Researcher: The target is a DUF1934 family protein from Macrococcus: MNVWVTTEQKVDQNNEVKTYRNEVEGTLKQRRVPYISYTEVLDAEQVEVRVKMDIEGIRITRHGAIRMDFLFVYGTTTQNVYTTPAGRSVMDVTTTKLDYKAWDSGGRLVIHYKLSEHGADLGQFKYQLDYKEITI

The starting binder is a nanobody: EVQLVESGGGVVQPGGSLRLSCAASGFTLGRSLMYWYRQAAGIERELIASIFVSGIINYVDSVKGRFTISRDNSENTMYLQMNSLRAEDTGLYYCATVLFPGLNIREVWGQGTLVTVSS

In silico complex, binder last:
Amino acid sequence: MNVWVTTEQKVDQNNEVKTYRNEVEGTLKQRRVPYISYTEVLDAEQVEVRVKMDIEGIRITRHGAIRMDFLFVYGTTTQNVYTTPAGRSVMDVTTTKLDYKAWDSGGRLVIHYKLSEHGADLGQFKYQLDYKEITI
Amino acid sequence: EVQLVESGGGVVQPGGSLRLSCAASGFTLGRSLMYWYRQAAGIERELIASIFVSGIINYVDSVKGRFTISRDNSENTMYLQMNSLRAEDTGLYYCATVLFPGLNIREVWGQGTLVTVSS
């Protein structure tokens, strides 16, 4: 099913709050769990994004010049791999809110989380993904 | 608004030393992953040194023991001290960072500073 995907991230870092928004066409597939795929452009490079919405957790992967594979589990700190030109590193992700709601023509995913690396705080984040069916 | 500016490149003889600077603006350098790359003519860019937010430092084997990465948070500046320079160290040296605006991970580069090692 073709969907219109809207993402919003509120980023609280360095005593500043910044909001980032994106809109892109993607696909929703229903296998064992809902699964959204889309391609976006970041710094003139294509990034392939996949969002897998399991009842026990949300997995988001991004494949581009920088690769990440993050698992969000409510009330838990997970250790997640990302790869930069500098190499592979592990990011600690602490999930403080995880909410997914679906309806006939769309859905909403909300994730509140914190990032840290080797005990160093990288900020607090509010992520929201909305999708809406594209009718032909 | 996020910028990196390299300086301190120049011409030096083999065995000499140079200190490169990377001045950051638009973000706090001490809370970011920072790294140095170099590029010789006709060759792909090579990662040579990195410093993580935690302060953990990595070097590629070819510069280990000769190059030292450091940062000065009061100046918002990263440094690369290059000692015992060799002809193969000649190239354009870039600093770079990875920023974490949530899941939209971003990479930012400076314009580079030229280092020439020749007798």
């Amino acid at each position: 099913m073709n969907v219109w995907v809207t993402t919003e991230q509120k980023v609280d870092q360095n005593n500043e709050v910044k909001t980032y928004r994106n809109e892109v066409e993607g696909t929703l597939k229903q296998r064992r769990v809902p699964y959204i795929s889309y391609t976006e452009v970041l710094d003139a490079e294509q990034v392939e994004v996949r969002v897998k919405m399991d009842i026990e957790g949300i997995r988001i992967t991004r494949h581009g010049a920088i690769r990440m594979d993050f698992l969000f589990v409510y009330g838990t700190t997970t250790q997640n791999v990302y790869t930069t030109p500098a190499g592979r590193s592990v990011m600690d992700v602490t999930t403080t809110k995880l909410d997914y709601k679906a309806w006939d023509s769309g859905g909403r995913l909300v994730i509140h989380y914190k990032l840290s690396e080797h005990g160093a705080d990288l900020g607090q984040f509010k992520y929201q993904l909305d999708y809406k069916e594209i009718t032909i | 608004e996020v910028q990196l500016v390299e300086s301190g490149g120049g011409v030096v003889q083999p065995g000499g030393s140079l200190r490169l600077s990377c001045a950051a603006s638009g973000f706090t350098l001490g809370r970011s992953l920072m790294y140095w790359y170099r590029q010789a003519a006709g060759i792909e860019r090579e990662l040579i040194a990195s410093i993580f937010v935690s302060g953990i430092i990595n070097y590629v084997d070819s510069v280990k023991g000769r190059f030292t990465i450091s940062r000065d948070n009061s100046e918002n500046t990263m440094y690369l001290q290059m000692n015992s320079l060799r002809a193969e160290d000649t190239g354009l040296y870039y600093c770079a960072t990875v920023l974490f605006p949530g899941l939209n991970i971003r990479e930012v580069w400076g314009q580079g500073t030229l280092v020439t090692v020749s007798s």

Where does it sit?

Modeller: Against the target's strands and adjoining loops. Numbering each chain sequentially, without an antibody scheme, the binder's CDR3 loop places Leu103 among target Ile60, Phe70, Phe72 and Tyr127, and Phe100 against target Tyr82, Met91 and Leu122. All structures and binding outcomes here are computed, not measured.

Researcher: Should I prioritize T28I+R106E when choosing binders to make?

Modeller: No, predicted binding falls sharply. Binder Thr28 grazes target Asn14 and binder Arg106 forms a salt bridge with target Asp43, whereas the variant has no reliable pose. Glutamate may repel that aspartate, but neither mutation is tested alone.

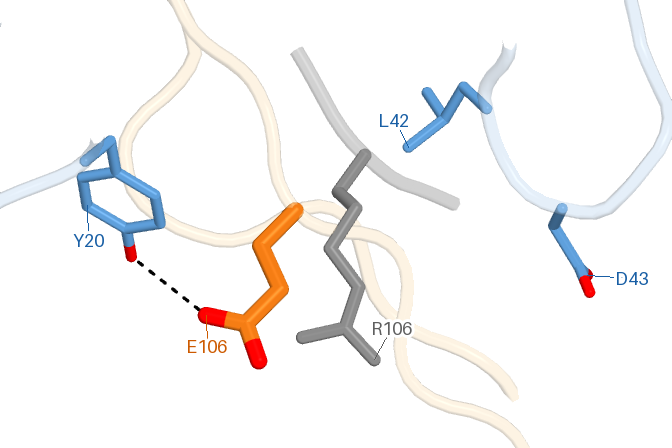
R106E near target Tyr20, Leu42 and Asp43, with the old side chain gray, the new orange and target residues blue. Each close-up shows one of several predicted models, with close polar atoms joined by dashes; the text counts only contacts that most of the models share.

Researcher: Is V98N a tighter or looser binder than the starting design?

Modeller: Tighter, as modelled, and it becomes the current lead. This CDR3 position stays against target Ile66 but leaves Thr84, which binder Leu33 now touches. Binder Gly26 gains a backbone hydrogen bond to target Lys18, while some other contacts disappear. The benefit may come from this wider settling.

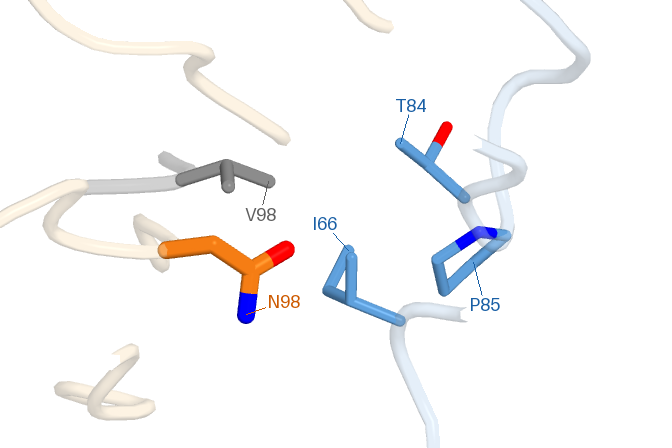
V98N near target Ile66, Thr84 and Pro85.

Researcher: Is I56L+G102E stronger or weaker than the current lead?

Modeller: Much weaker in prediction, with no dependable placement. In the lead, CDR2's Ile56 brushes target His118, and CDR3's Gly102 lies close to target Met68, Leu115 and Phe125. Those oily surroundings may be unable to accommodate glutamate, though I56L could contribute.

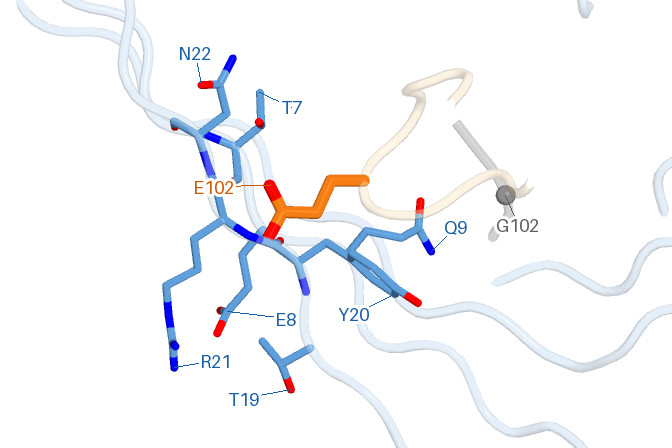
G102E overlaid on the earlier pose, near target Gln9, Tyr20 and Arg21.

Researcher: Is N104L affinity-enhancing, affinity-reducing or neutral?

Modeller: Affinity-reducing, by prediction. CDR3's Asn104 rests against target Tyr20, whereas leucine only skims target Gln9. Neighbouring binder Pro101 also loses Tyr20, suggesting that the loop fits this aromatic ring less well.

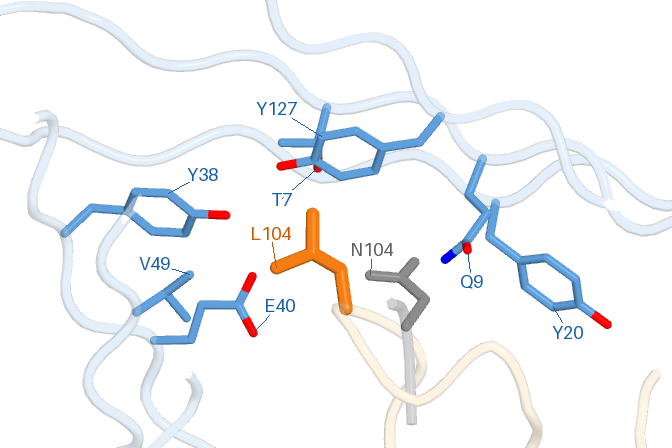
N104L near target Gln9, Tyr20 and Glu40.

Researcher: Does S50I+F52I leave binding better or worse?

Modeller: Far worse, as computed, and the pose becomes uncertain. In the lead's CDR2, Ser50 grazes target Ala86, while Phe52 lies against target Ala86 and Ser89. Two branched side chains may fit here less well than a small residue and a flat ring.

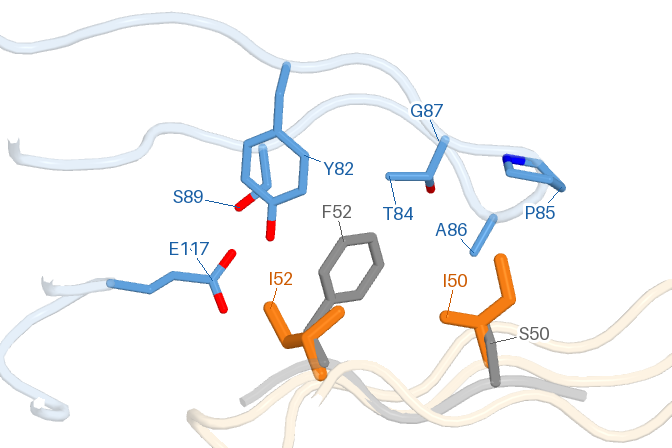
S50I+F52I overlaid on the earlier pose, near target Tyr82, Ala86 and Ser89.

Researcher: Should G26E+S54E be avoided?

Modeller: Yes, expected binding drops steeply, and no convincing pose emerges. The lead's Gly26, in CDR1, bonds to target Lys18, and its Ser54, in CDR2, touches target Glu117 and His118. Repulsion from Glu117 is plausible, as is a cost from losing glycine's flexibility.

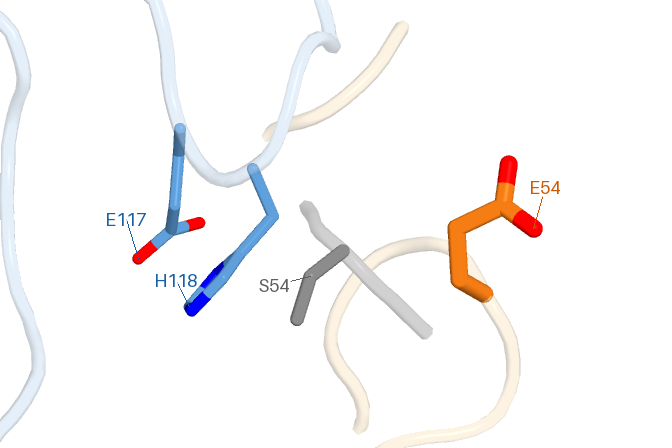
S54E overlaid on the earlier pose, near target Glu117 and His118.

Researcher: Should I prioritize Y35W+N98Y?

Modeller: No, predicted binding falls a long way. Binder Tyr98 keeps target Ile66 and adds Thr84 and Pro85, but CDR1's position 35 loses Pro85, retaining Ala86. Binder Leu47, Phe52 and Asn58 also lose contacts with that target loop, so the larger rings may be pushing it away.

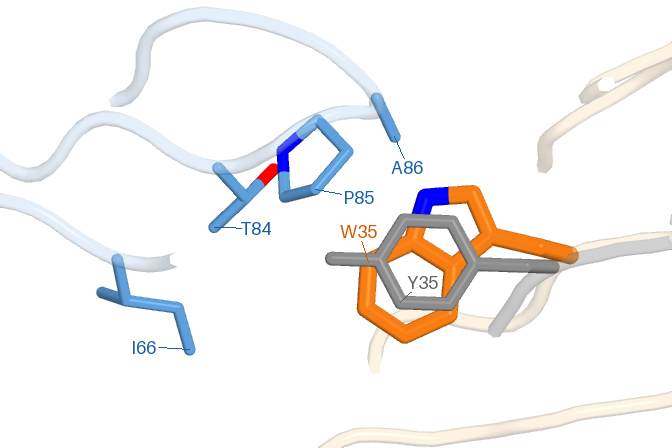
Y35W near target Thr84, Pro85 and Ala86.

Researcher: Is L33I tighter or looser than the current lead?

Modeller: Much looser, as modelled. CDR1's Leu33 leans on target Thr84, while the variant cannot be placed reliably. The two side chains are equal in size, so branching nearer the backbone probably spoils the fit.

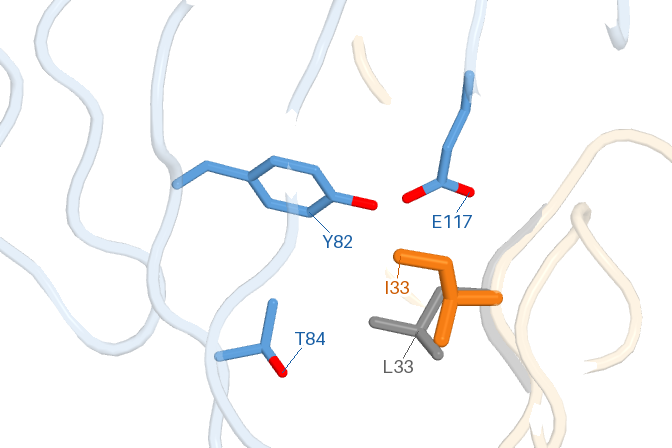
L33I overlaid on the earlier pose, near target Tyr82, Thr84 and Glu117.

Researcher: Is S32P a stronger or weaker binder?

Modeller: Far weaker in prediction, without a trustworthy pose. Binder Ser32 has no consistent target contact, so contacts don't explain this. Proline may distort the CDR1 backbone.

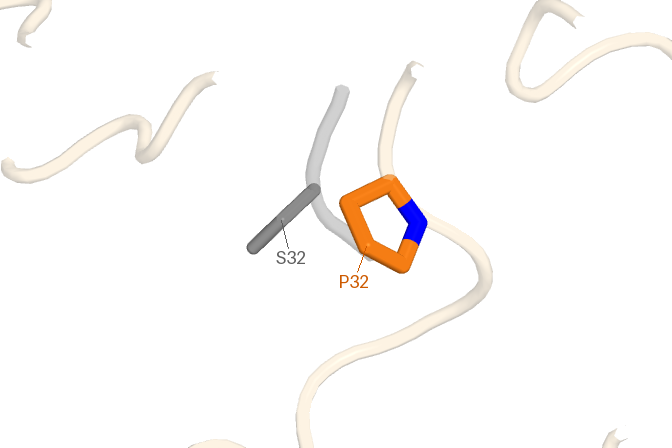
S32P, with no target residue close enough to draw.

Researcher: How would you categorise S54D+G102D?

Modeller: Strongly affinity-reducing, as computed, with no settled placement. Binder Ser54 adjoins target Glu117, and binder Gly102 has largely hydrophobic neighbours. Either site could disfavor a negative charge.

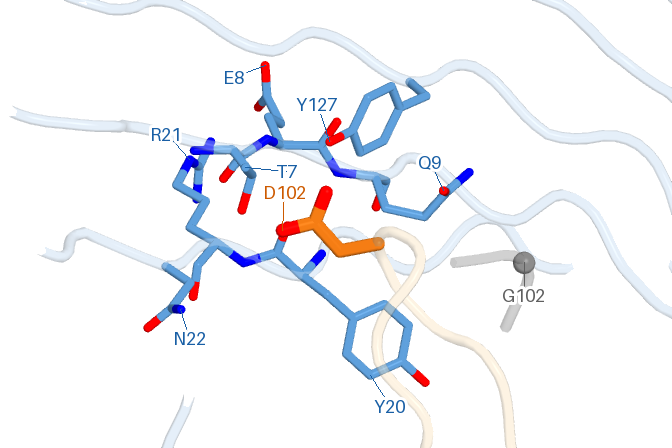
G102D overlaid on the earlier pose, near target Gln9, Tyr20 and Tyr127.

Researcher: Tell me whether G26L+G102F binds better or worse.

Modeller: Much worse, by prediction, and its pose is unresolved. The lead's bond to target Lys18 and its close approach to target Phe125 involve these glycines. No charge is added, so bulk or lost flexibility may be responsible.

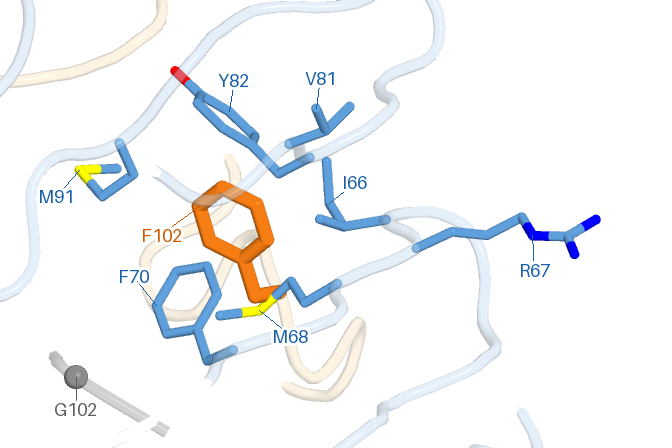
G102F overlaid on the earlier pose, near target Met68, Phe70 and Tyr82.

Researcher: Should L33H+S50I be avoided?

Modeller: Yes, modelled binding drops heavily. The pose shifts: binder residue 33 leaves target Thr84 for Glu117 and His118, and binder residue 50 loses its light touch on target Ala86. Hydrogen bonds to target Lys18 and Asn14 vanish, and histidine's new bond to the Glu117 backbone apparently cannot compensate.

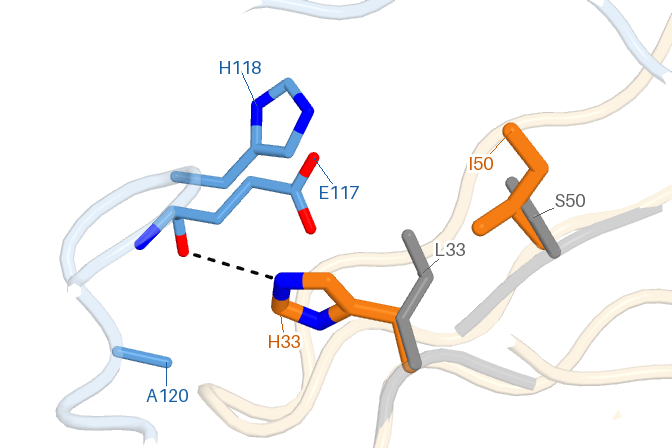
L33H+S50I near target Glu117, His118 and Ala120, with the old binder overlaid on the new pose.

Researcher: Should I prioritize G30S+P101L?

Modeller: Yes, predicted binding rises greatly, making this the current lead. CDR1's position 30 has no stable target contact before or after. In CDR3, leucine meets target Val11 and Tyr20 as proline does, while binder Leu103 gains target Phe70 and binder Arg31 gains target Leu122. The Lys18 bond is lost. Replacing proline may let CDR3 seat better, but the mutations' effects aren't separated.

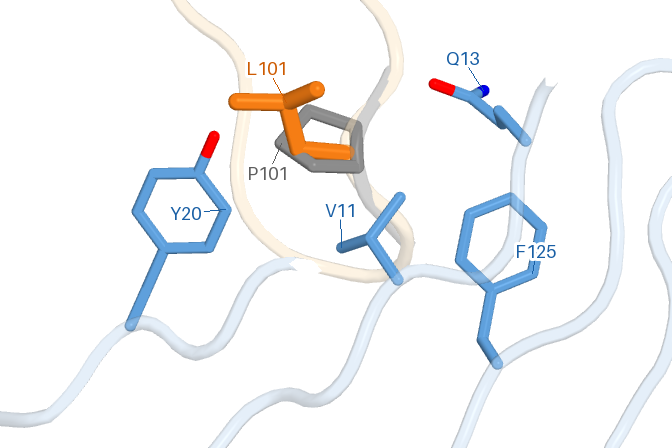
P101L near target Val11, Tyr20 and Phe125.

Researcher: Relative to that lead, is R31Q+I105V tighter or looser?

Modeller: Tighter, as computed, so both mutations carry forward. CDR1's residue 31 trades a salt bridge with target Asp121 for hydrogen bonds to that residue's backbone and target Asn14. CDR3's smaller Val105 retains target Ile66 and Met68. The new bonds may outweigh CDR2's lost contacts with target Glu117, though either mutation could drive the gain.

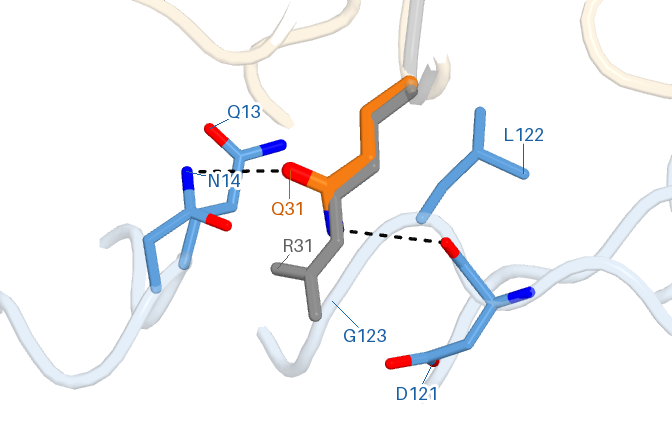
R31Q near target Asn14, Asp121 and Leu122.

Researcher: Is T28M+R106M stronger or weaker?

Modeller: Neither; predicted binding is about on par, and the lead stays. Binder Met28 replaces a hydrogen bond to target Asn14 with packing, while binder Met106 gives up the salt bridge and merely brushes target Asp43 and Tyr20. That bridge seems dispensable, unless the mutations offset each other.

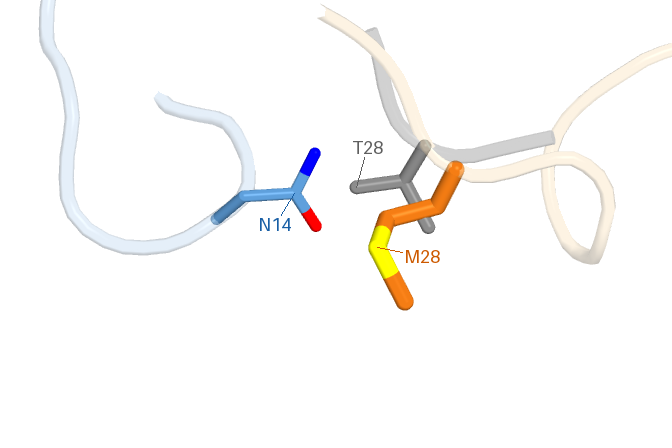
T28M near target Asn14.

Researcher: How would you categorise S54H+F100V?

Modeller: Strongly affinity-reducing, as modelled. Binder His54 keeps serine's contacts and adds a hydrogen bond to target Glu117. Binder Val100, however, loses phenylalanine's packing against target Tyr82, Met91 and Leu122, and its backbone bond to target Gln13. The missing ring is the likelier cause.

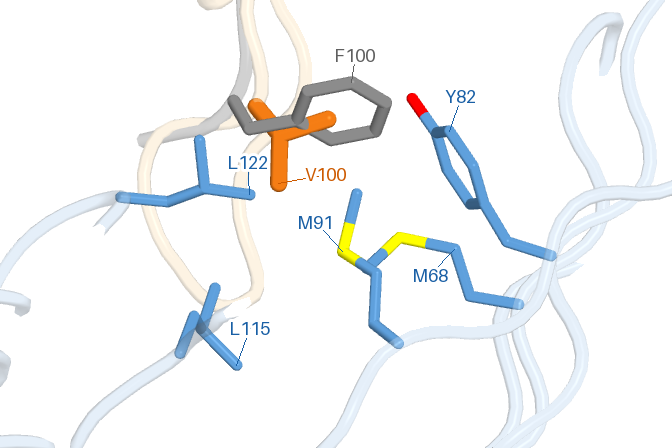
F100V near target Tyr82, Met91 and Leu122.

Researcher: Which design is best overall?

Modeller: G30S+R31Q+V98N+P101L+I105V, with a confidently modelled interface and far better predicted binding than the start: EVQLVESGGGVVQPGGSLRLSCAASGFTLSQSLMYWYRQAAGIERELIASIFVSGIINYVDSVKGRFTISRDNSENTMYLQMNSLRAEDTGLYYCATNLFLGLNVREVWGQGTLVTVSS

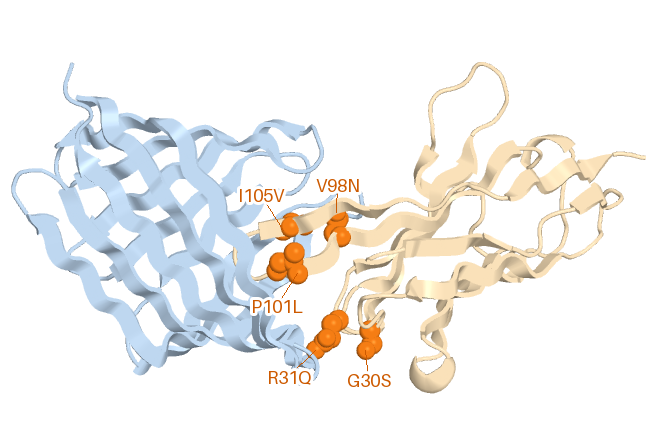
The final complex, with the target pale blue, the binder pale orange and mutated side chains as orange spheres.

Researcher: What does this target want from a binder?

Modeller: The predictions favor a hydrophobic CDR3, with aromatic Phe100 and aliphatic Leu101, Leu103 and Val105, accompanied by asparagines at 98 and 104. Binder Leu33, Tyr35, Leu47 and Phe52 cradle the target's Thr84 to Ala86 loop, while binder Gln31 supplies hydrogen bonds.

They disfavor isoleucine at binder position 33, proline at 32 and leucine at 104. Judging only from paired mutations, they also favor keeping Gly102 and a small residue at 50, and avoiding acids at 54 and 106, larger rings at 35 and 98, or a smaller side chain at 100.